Fitting an antibody to the helical face of NapD

An arginine at the end of a helix is the most distinctive residue of this site on NapD, a chaperone from Rhizobium. In the starting antibody Fv, loops from both the heavy chain (HC) and the light chain (LC) gather around it. All structures and binding outcomes here are computed, and none is measured.

The target sequence is: MVDAPAVWHISSAVVVAHPARAVEVAATIARFPDVEVHAVSGSKIVIVIEGERLGALGDRLIEISALAGVVSANMVFEQTMPQENTP

The starting antibody is: VH: EVQLVESGGDLVKPGGSLKLSCAASGFTFSEYDMSWVRQTPDKRLEWVATISKTGLQQYYPDTVKGRFTISRDNAKNTLYLQMSSLKSEDTAMYYCTRGQTEDGVPTDDFDYWGQGTSVTVSS VL: NIMMTQSPSSLAVSAGEKVTMNCKSSQSLVQKITGKNFLAWYQQKPGQSPKLLIYWASTRYSGVPDRFTGSGSGTDFTLTISSVQTEDLAVYYCHQSLRFNQLTFGGGTKLEIK

Backbone model:
Amino acid sequence: MVDAPAVWHISSAVVVAHPARAVEVAATIARFPDVEVHAVSGSKIVIVIEGERLGALGDRLIEISALAGVVSANMVFEQTMPQENTP
Amino acid sequence: EVQLVESGGDLVKPGGSLKLSCAASGFTFSEYDMSWVRQTPDKRLEWVATISKTGLQQYYPDTVKGRFTISRDNAKNTLYLQMSSLKSEDTAMYYCTRGQTEDGVPTDDFDYWGQGTSVTVSS
Amino acid sequence: NIMMTQSPSSLAVSAGEKVTMNCKSSQSLVQKITGKNFLAWYQQKPGQSPKLLIYWASTRYSGVPDRFTGSGSGTDFTLTISSVQTEDLAVYYCHQSLRFNQLTFGGGTKLEIK
């Protein structure tokens, strides 16, 4: 039976990168299919990640944290909602 | 010297399964994204799968999604492609490729390619 | 899917001549946030695996001779060989990598030396 997934996850995060690397880090992050880069300001990159599984969002943040030049990647907002309202 | 050596290519019947391996040496394997790219008999190149350096992200085109699984063992410096439900369209030379990095940031341009391993799917 | 179209499919020139080949994508390859074009060029000599020549549309990979120049932006890209050498006999492929989940190659341009 197809699980009509009851939930959709949206998370926003702040990625802190060394200032000299921030544009290149943002370029890599913007290549993830379920990630939007909302702002790049100095060392800070604001992103939104979304998907069907919370574990996948966490795995994405771990991958971002492993990029050269990244100091930290921290979730700052998380919302779970019914998938019929997915944008 | 960077070396990528593929193995496991064979002649298989439609519906069959095959597991390809790629032995990597000459670089720190765990620092690079890795991919499989195939070349069909008409010389077209087709990306088949990518796995991130951590192994946490895997990507596939729709043509193989659900049938192929990319994996890696960073302790053994080895990349794998598990293929199932093989079709005649999967006949190709399969290349192991390394994703380029620019100062440690992946660009996913393939800077090293193995010699390839041949897969033929025929009844 | 982003489709990549290369032209011409083949061409033949004499050594020392200038060669231009084209690659067109069905969508812009410019990443808005950085302005970078996610377009690469590969060379495949007979009997060999492909080799990376150009990435980000115009950046030469390490060891690539100066006679190879990439140019263009958006949807229209060009590879130019300023003075063709006999060892440049190959098929040349363009490739886009704008998103991790969709990487596509052009159909190739075969360069022959008269």

Numbering runs sequentially along each chain. Antibody residues carry HC or LC, and unlabelled residues belong to NapD. The arginine, Arg31, begins with a salt bridge to HC Asp108 and lies against LC Phe38, LC Arg99 and LC Phe100. On a second helix, Arg60 and Glu63 form hydrogen bonds with CDR-H2. Each mutant is compared with its parent, the best design up to that point.

With HC Q58K, predicted binding is improved. This CDR-H2 position makes no lasting contact with NapD as either glutamine or lysine. Added positive charge might suit a surface bearing Asp59 and Glu63, but the contacts do not explain the gain. The mutant becomes the parent.

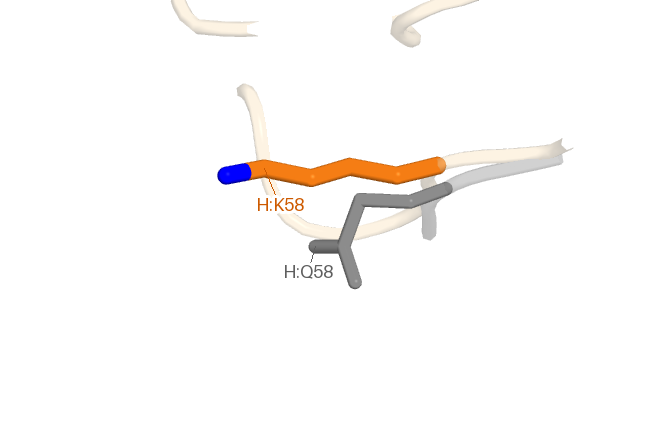
HC Q58K, with the old side chain gray and the new one orange; target residues, blue in close-ups, are too distant to appear here. The close-ups each come from a single predicted structure, whose polar contacts are dashed; the text counts only contacts that most of the models share.

HC S52Q is predicted to be harmful. Serine and glutamine both touch Glu63 and hydrogen bond to it from CDR-H2, but in the mutant nearby HC Thr54 loses its own bond to that glutamate. The longer side chain probably disturbs a closely fitted polar cluster, and a new contact between LC Ile33 and Ala26 does not compensate. Serine stays.

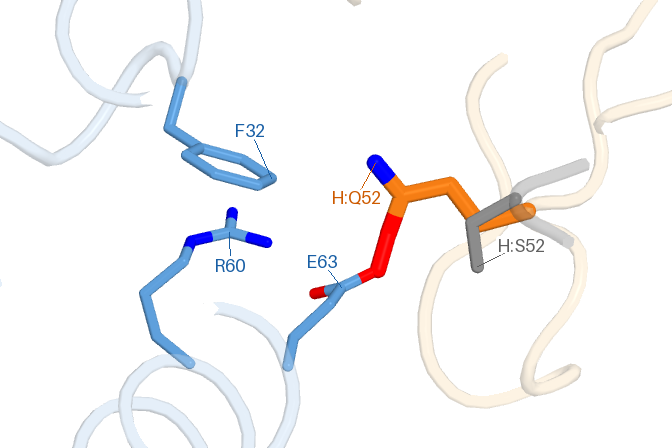
HC S52Q beside target Phe32, Arg60 and Glu63.

HC V105L makes the antibody far more likely to bind, by the model. In the parent, this CDR-H3 valine rests only against Glu24. Leucine keeps that contact and reaches Val25, Leu67 and Ala68, so its extra carbon appears to carry it into a hydrophobic patch between the helices. LC Ile33 also gains contact with Ala26 and Ala27. The improvement comes even though HC Asp108 loses its salt bridge to Arg31 and LC Gln31 its hydrogen bond to the Ala27 backbone. Burying nonpolar surface can outweigh polar bonds that must compete with water. Leucine is carried forward.

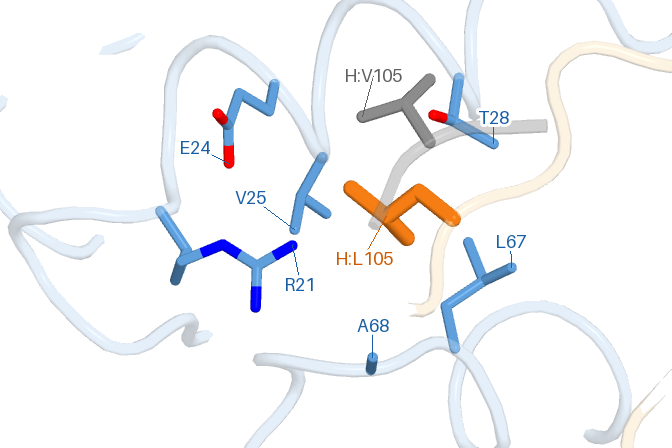
HC V105L among target Glu24, Val25, Thr28, Leu67 and Ala68.

HC D108G with LC T34N/F38Y/R99N is predicted to stabilize the complex. In CDR-L1, LC Thr34 only grazes Val23 and Ala27, whereas asparagine sits against Glu24 and Ala27 and hydrogen bonds to the glutamate. LC Lys36 gains a salt bridge to Glu24 as well. Around Arg31, LC Tyr38 keeps the aromatic contact, and HC position 108 remains marginal. In CDR-L3, LC Asn99 gives up the arginine's hydrogen bonds to the backbone of Ala30 and Phe32.

CDR-H2 adjusts too: HC Tyr59 gains a hydrogen bond to Arg60, while HC Ser52 and HC Gln57 lose some contact. Better pairing with Glu24 is a plausible source of the gain, but no single replacement can take the credit. All four pass into the new parent.

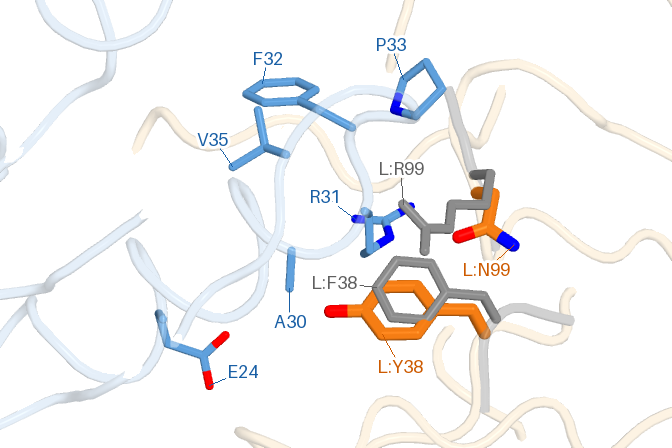
LC F38Y/R99N with target Glu24, Ala30, Arg31, Phe32 and Pro33.

LC N34H leaves predicted binding essentially unchanged. Histidine still meets Ala27 but drops the hydrogen bond to Glu24, and the LC Lys36 salt bridge disappears with it. Either those links matter less than they appear to, or a regained bond from HC Gln57 to the Asp59 backbone offsets their loss. The parent keeps asparagine.

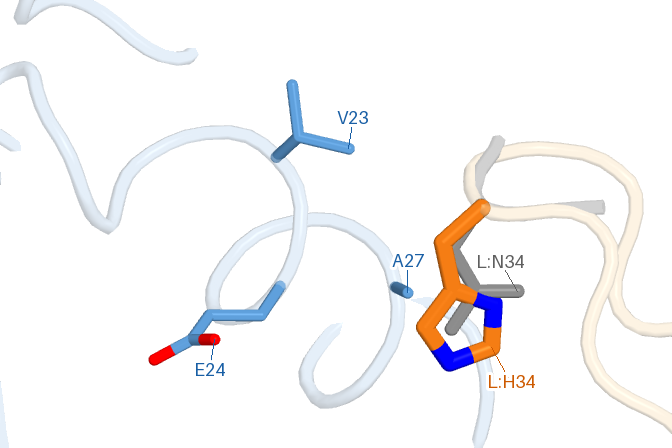
LC N34H near target Val23, Glu24 and Ala27.

Combining HC D103Q/G104V/L105Q with LC Q31M reduces predicted binding. HC Gln103 loses the backbone hydrogen bond to Arg21, while HC Val104 settles against Ala68 and LC Met31 adds contact with Ala30. HC Gln105 hydrogen bonds to Thr28 and the Ala68 backbone but no longer reaches Leu67. Elsewhere, HC Tyr59 loses its bond to Arg60. A polar amide may be a poor substitute for leucine in a greasy patch even when it finds partners, though the other replacements could share the blame. None is kept.

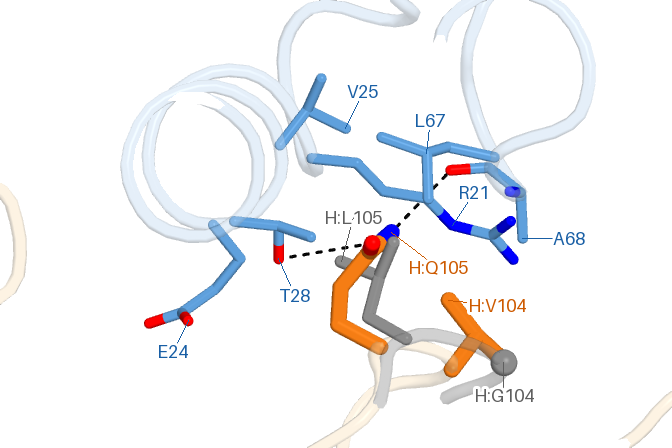
HC G104V/L105Q with target Glu24, Val25, Thr28, Leu67 and Ala68.

LC L98Y is predicted to be harmless, with no clear benefit. This CDR-L3 residue hydrogen bonds to Arg31 through its backbone, which tyrosine can do just as leucine does. HC Pro106 loses its backbone bond to Arg31 and LC Gln31 its contact with that arginine, at no evident net cost. Leucine remains.

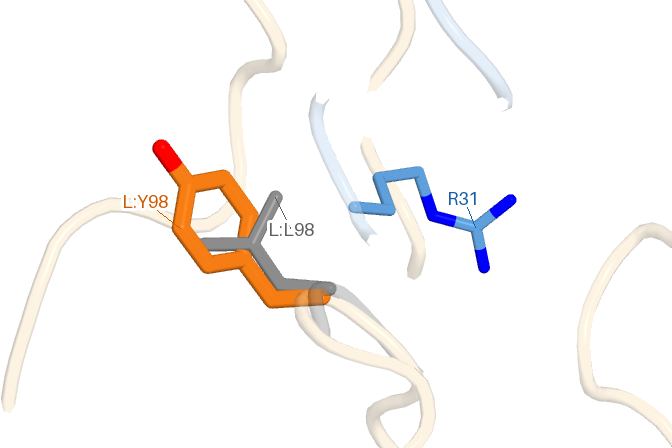
LC L98Y next to target Arg31.

For HC G108A, the model finds binding about as likely as before. Glycine and alanine both just skim Arg31 from CDR-H3, so the added methyl group seems to have little to do. HC Pro106 picks up a contact with Leu67, but the parent stands.

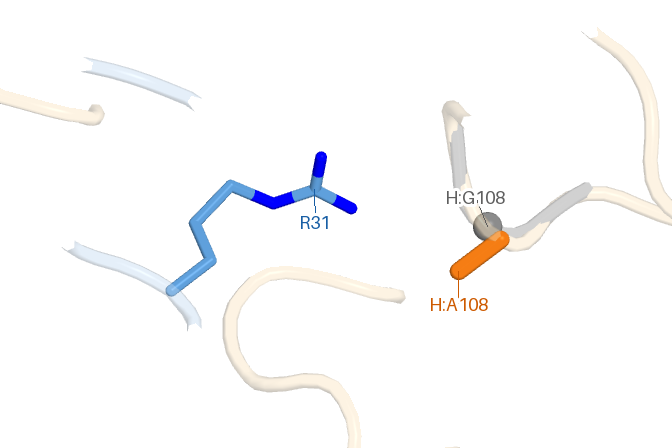
HC G108A and target Arg31.

HC L56V/L105I with LC I33V/L98P is predicted to destabilize the complex severely. HC Val56 preserves the contacts with Asp59 and Ile62. HC Ile105, however, holds only Glu24, letting go of Val25, Leu67 and Ala68, and the shorter LC Val33 no longer reaches Val37. LC Pro98 loses the backbone hydrogen bond to Arg31, as does HC Thr107.

Isoleucine has the same atoms as leucine, but it branches next to the backbone as valine does, and its contacts at HC position 105 resemble valine's. Proline, meanwhile, may bend CDR-L3 out of its bonding shape. These effects cannot be separated here, and the mutant is dropped.

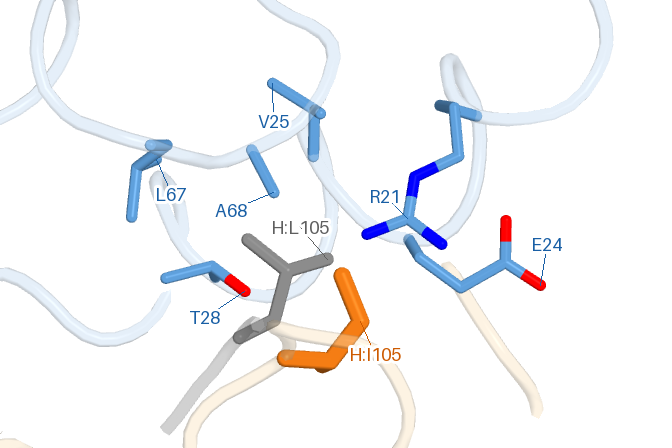
HC L105I with target Glu24, Val25, Thr28, Leu67 and Ala68.

Predicted binding is about the same after HC D103N. The hydrogen bond from this CDR-H3 position to Arg21 uses the antibody's backbone and survives the replacement, which suggests that the negative charge contributes little. Aspartate stays.

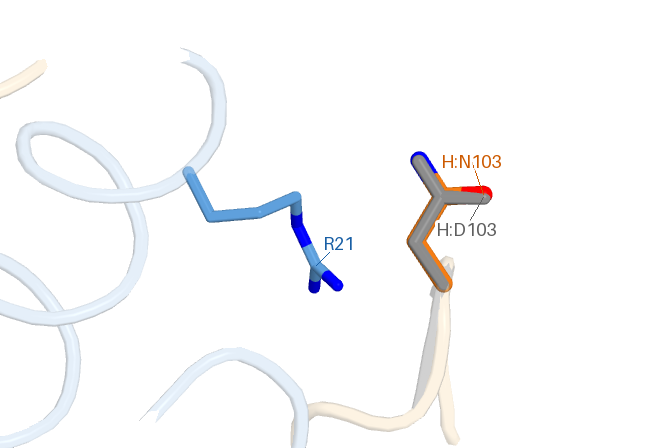
HC D103N beside target Arg21.

LC Y38F, a return to the starting residue, is predicted to be neutral. Either ring lies against Arg31, as aromatic side chains often do with arginine. The hydroxyl therefore looks dispensable, and LC F38Y is unlikely to account for the gain in the mutant that introduced it. The parent retains tyrosine.

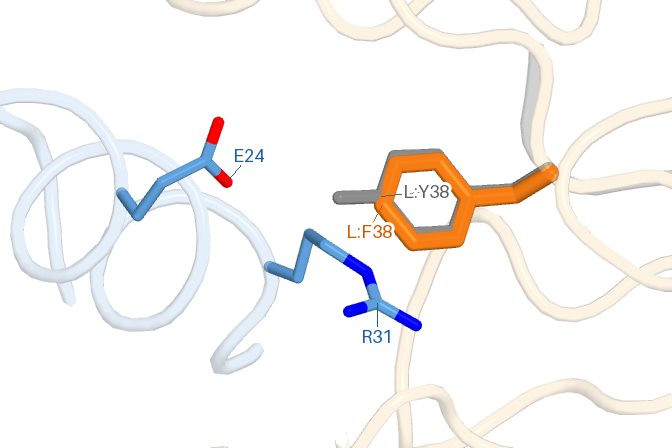
LC Y38F with target Glu24 and Arg31.

HC D103Q/L105Y together with LC I33L/N101V is far less likely to bind, by the model. Neither new CDR-H3 residue keeps a stable hold on NapD, so the Arg21 bond and leucine's hydrophobic contacts are gone. LC Leu33 meets Glu36 instead of Ala26, Ala27 and Val37. LC Val101 leaves Pro33 and only brushes Phe32 and Glu63, and HC Lys53 no longer leans on Ala66. Such widespread changes point to a shifted pose. Tyrosine may be too bulky for the space leucine fills, although it is not tested alone. The parent is kept.

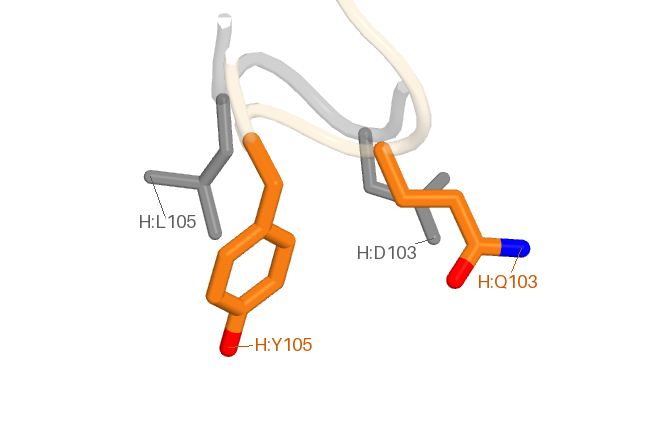
HC D103Q/L105Y with the old binder overlaid on the new pose, and no target residue near enough to draw.

With HC Y59L and LC I33W/S97R/F100V, predicted binding is greatly reduced. The model cannot place this mutant reliably, so there are no new contacts to interpret. In the parent, HC Tyr59 engages Pro33 and Arg60, LC Ile33 fits against Ala26, Ala27 and Val37, and the LC Ser97 backbone bonds to Arg31. LC Phe100 covers Thr28, Arg31 and Phe32. Removing aromatic rings, enlarging a fitted side chain and bringing positive charge near Arg31 could each contribute. These replacements are discarded.

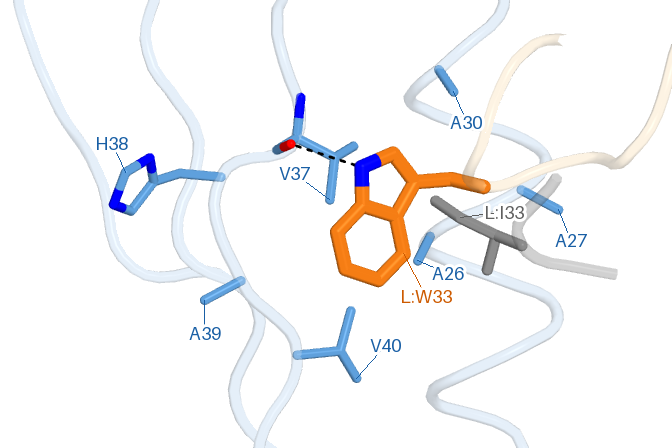
LC I33W with target Ala26, Ala27, Ala30 and Val37 through Val40.

HC D103W makes no appreciable difference to predicted binding. Tryptophan preserves the backbone bond to Arg21 and adds contact with Glu24. The position apparently has room for a large ring, but touching more of the target brings no clear reward here. Aspartate is retained.

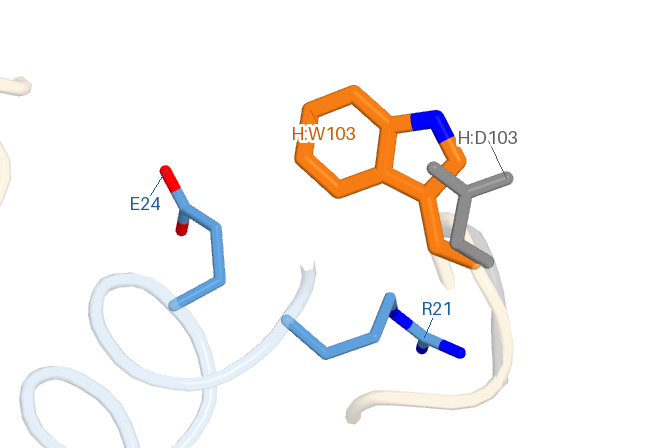
HC D103W near target Arg21 and Glu24.

HC Q57S with LC Q31V/N101S/Q102K is predicted to be neither helpful nor harmful. HC Ser57 keeps a hydrogen bond to Arg60 and trades glutamine's broader contact for hydrogen bonding to Glu63. LC Val31 still meets Ala27 and Arg31, LC Ser101 still meets Pro33, and LC position 102 stays off the target. LC Leu98 loses its backbone bond to Arg31 as LC Ser97 gains a side-chain bond to it. Similar contacts seem to be supplied by different means, and the parent stays.

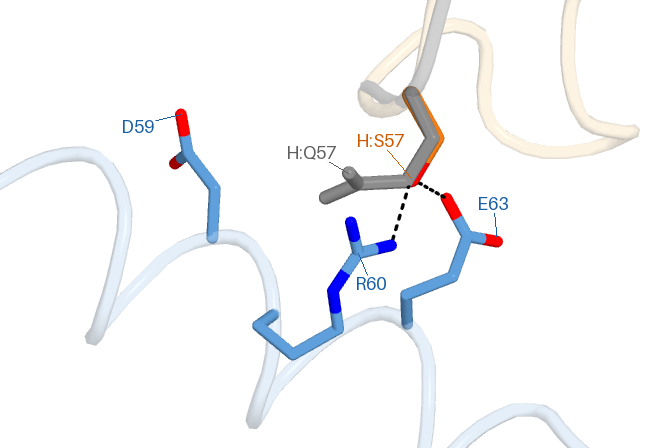
HC Q57S beside target Asp59, Arg60 and Glu63.

The best design overall carries HC Q58K/V105L/D108G and LC T34N/F38Y/R99N. Its predicted binding is greatly improved over the start, and its interface is modelled with confidence.

Its sequence is: VH: EVQLVESGGDLVKPGGSLKLSCAASGFTFSEYDMSWVRQTPDKRLEWVATISKTGLQKYYPDTVKGRFTISRDNAKNTLYLQMSSLKSEDTAMYYCTRGQTEDGLPTGDFDYWGQGTSVTVSS VL: NIMMTQSPSSLAVSAGEKVTMNCKSSQSLVQKINGKNYLAWYQQKPGQSPKLLIYWASTRYSGVPDRFTGSGSGTDFTLTISSVQTEDLAVYYCHQSLNFNQLTFGGGTKLEIK

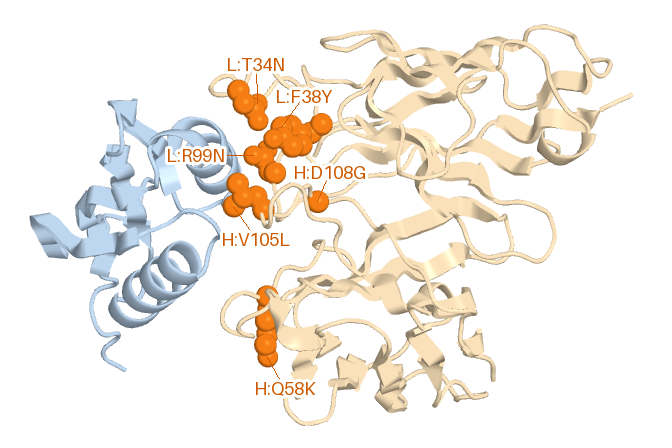
The final complex, with NapD pale blue, the antibody pale orange and side chains that differ from the start as orange spheres.

The predictions favor, most clearly, leucine at HC position 105, where it reaches Val25, Leu67 and Ala68. Valine does much worse, and glutamine, isoleucine and tyrosine each appear only in losing combinations. Around Arg31, the favored design places aromatic rings at LC positions 38 and 100, with either phenylalanine or tyrosine serving at 38, and offers backbone hydrogen bonds from CDR-H3 and CDR-L3. A salt bridge to this arginine is not required. Glu63 and Arg60 are met by polar CDR-H2 residues, with serine preferred to glutamine at HC position 52, while LC Ile33 covers the nonpolar edge at Val37. Lysine is favored at HC position 58 for reasons the contacts leave open.

HC position 103 and LC positions 34 and 98 tolerate the single replacements tried. The predictions argue against crowding the Glu63 cluster or changing the shape or polarity of HC Leu105. With less certainty, because the evidence comes from combined replacements, they also argue against proline at LC position 98, replacing LC Ile33, and removing the rings of HC Tyr59 and LC Phe100.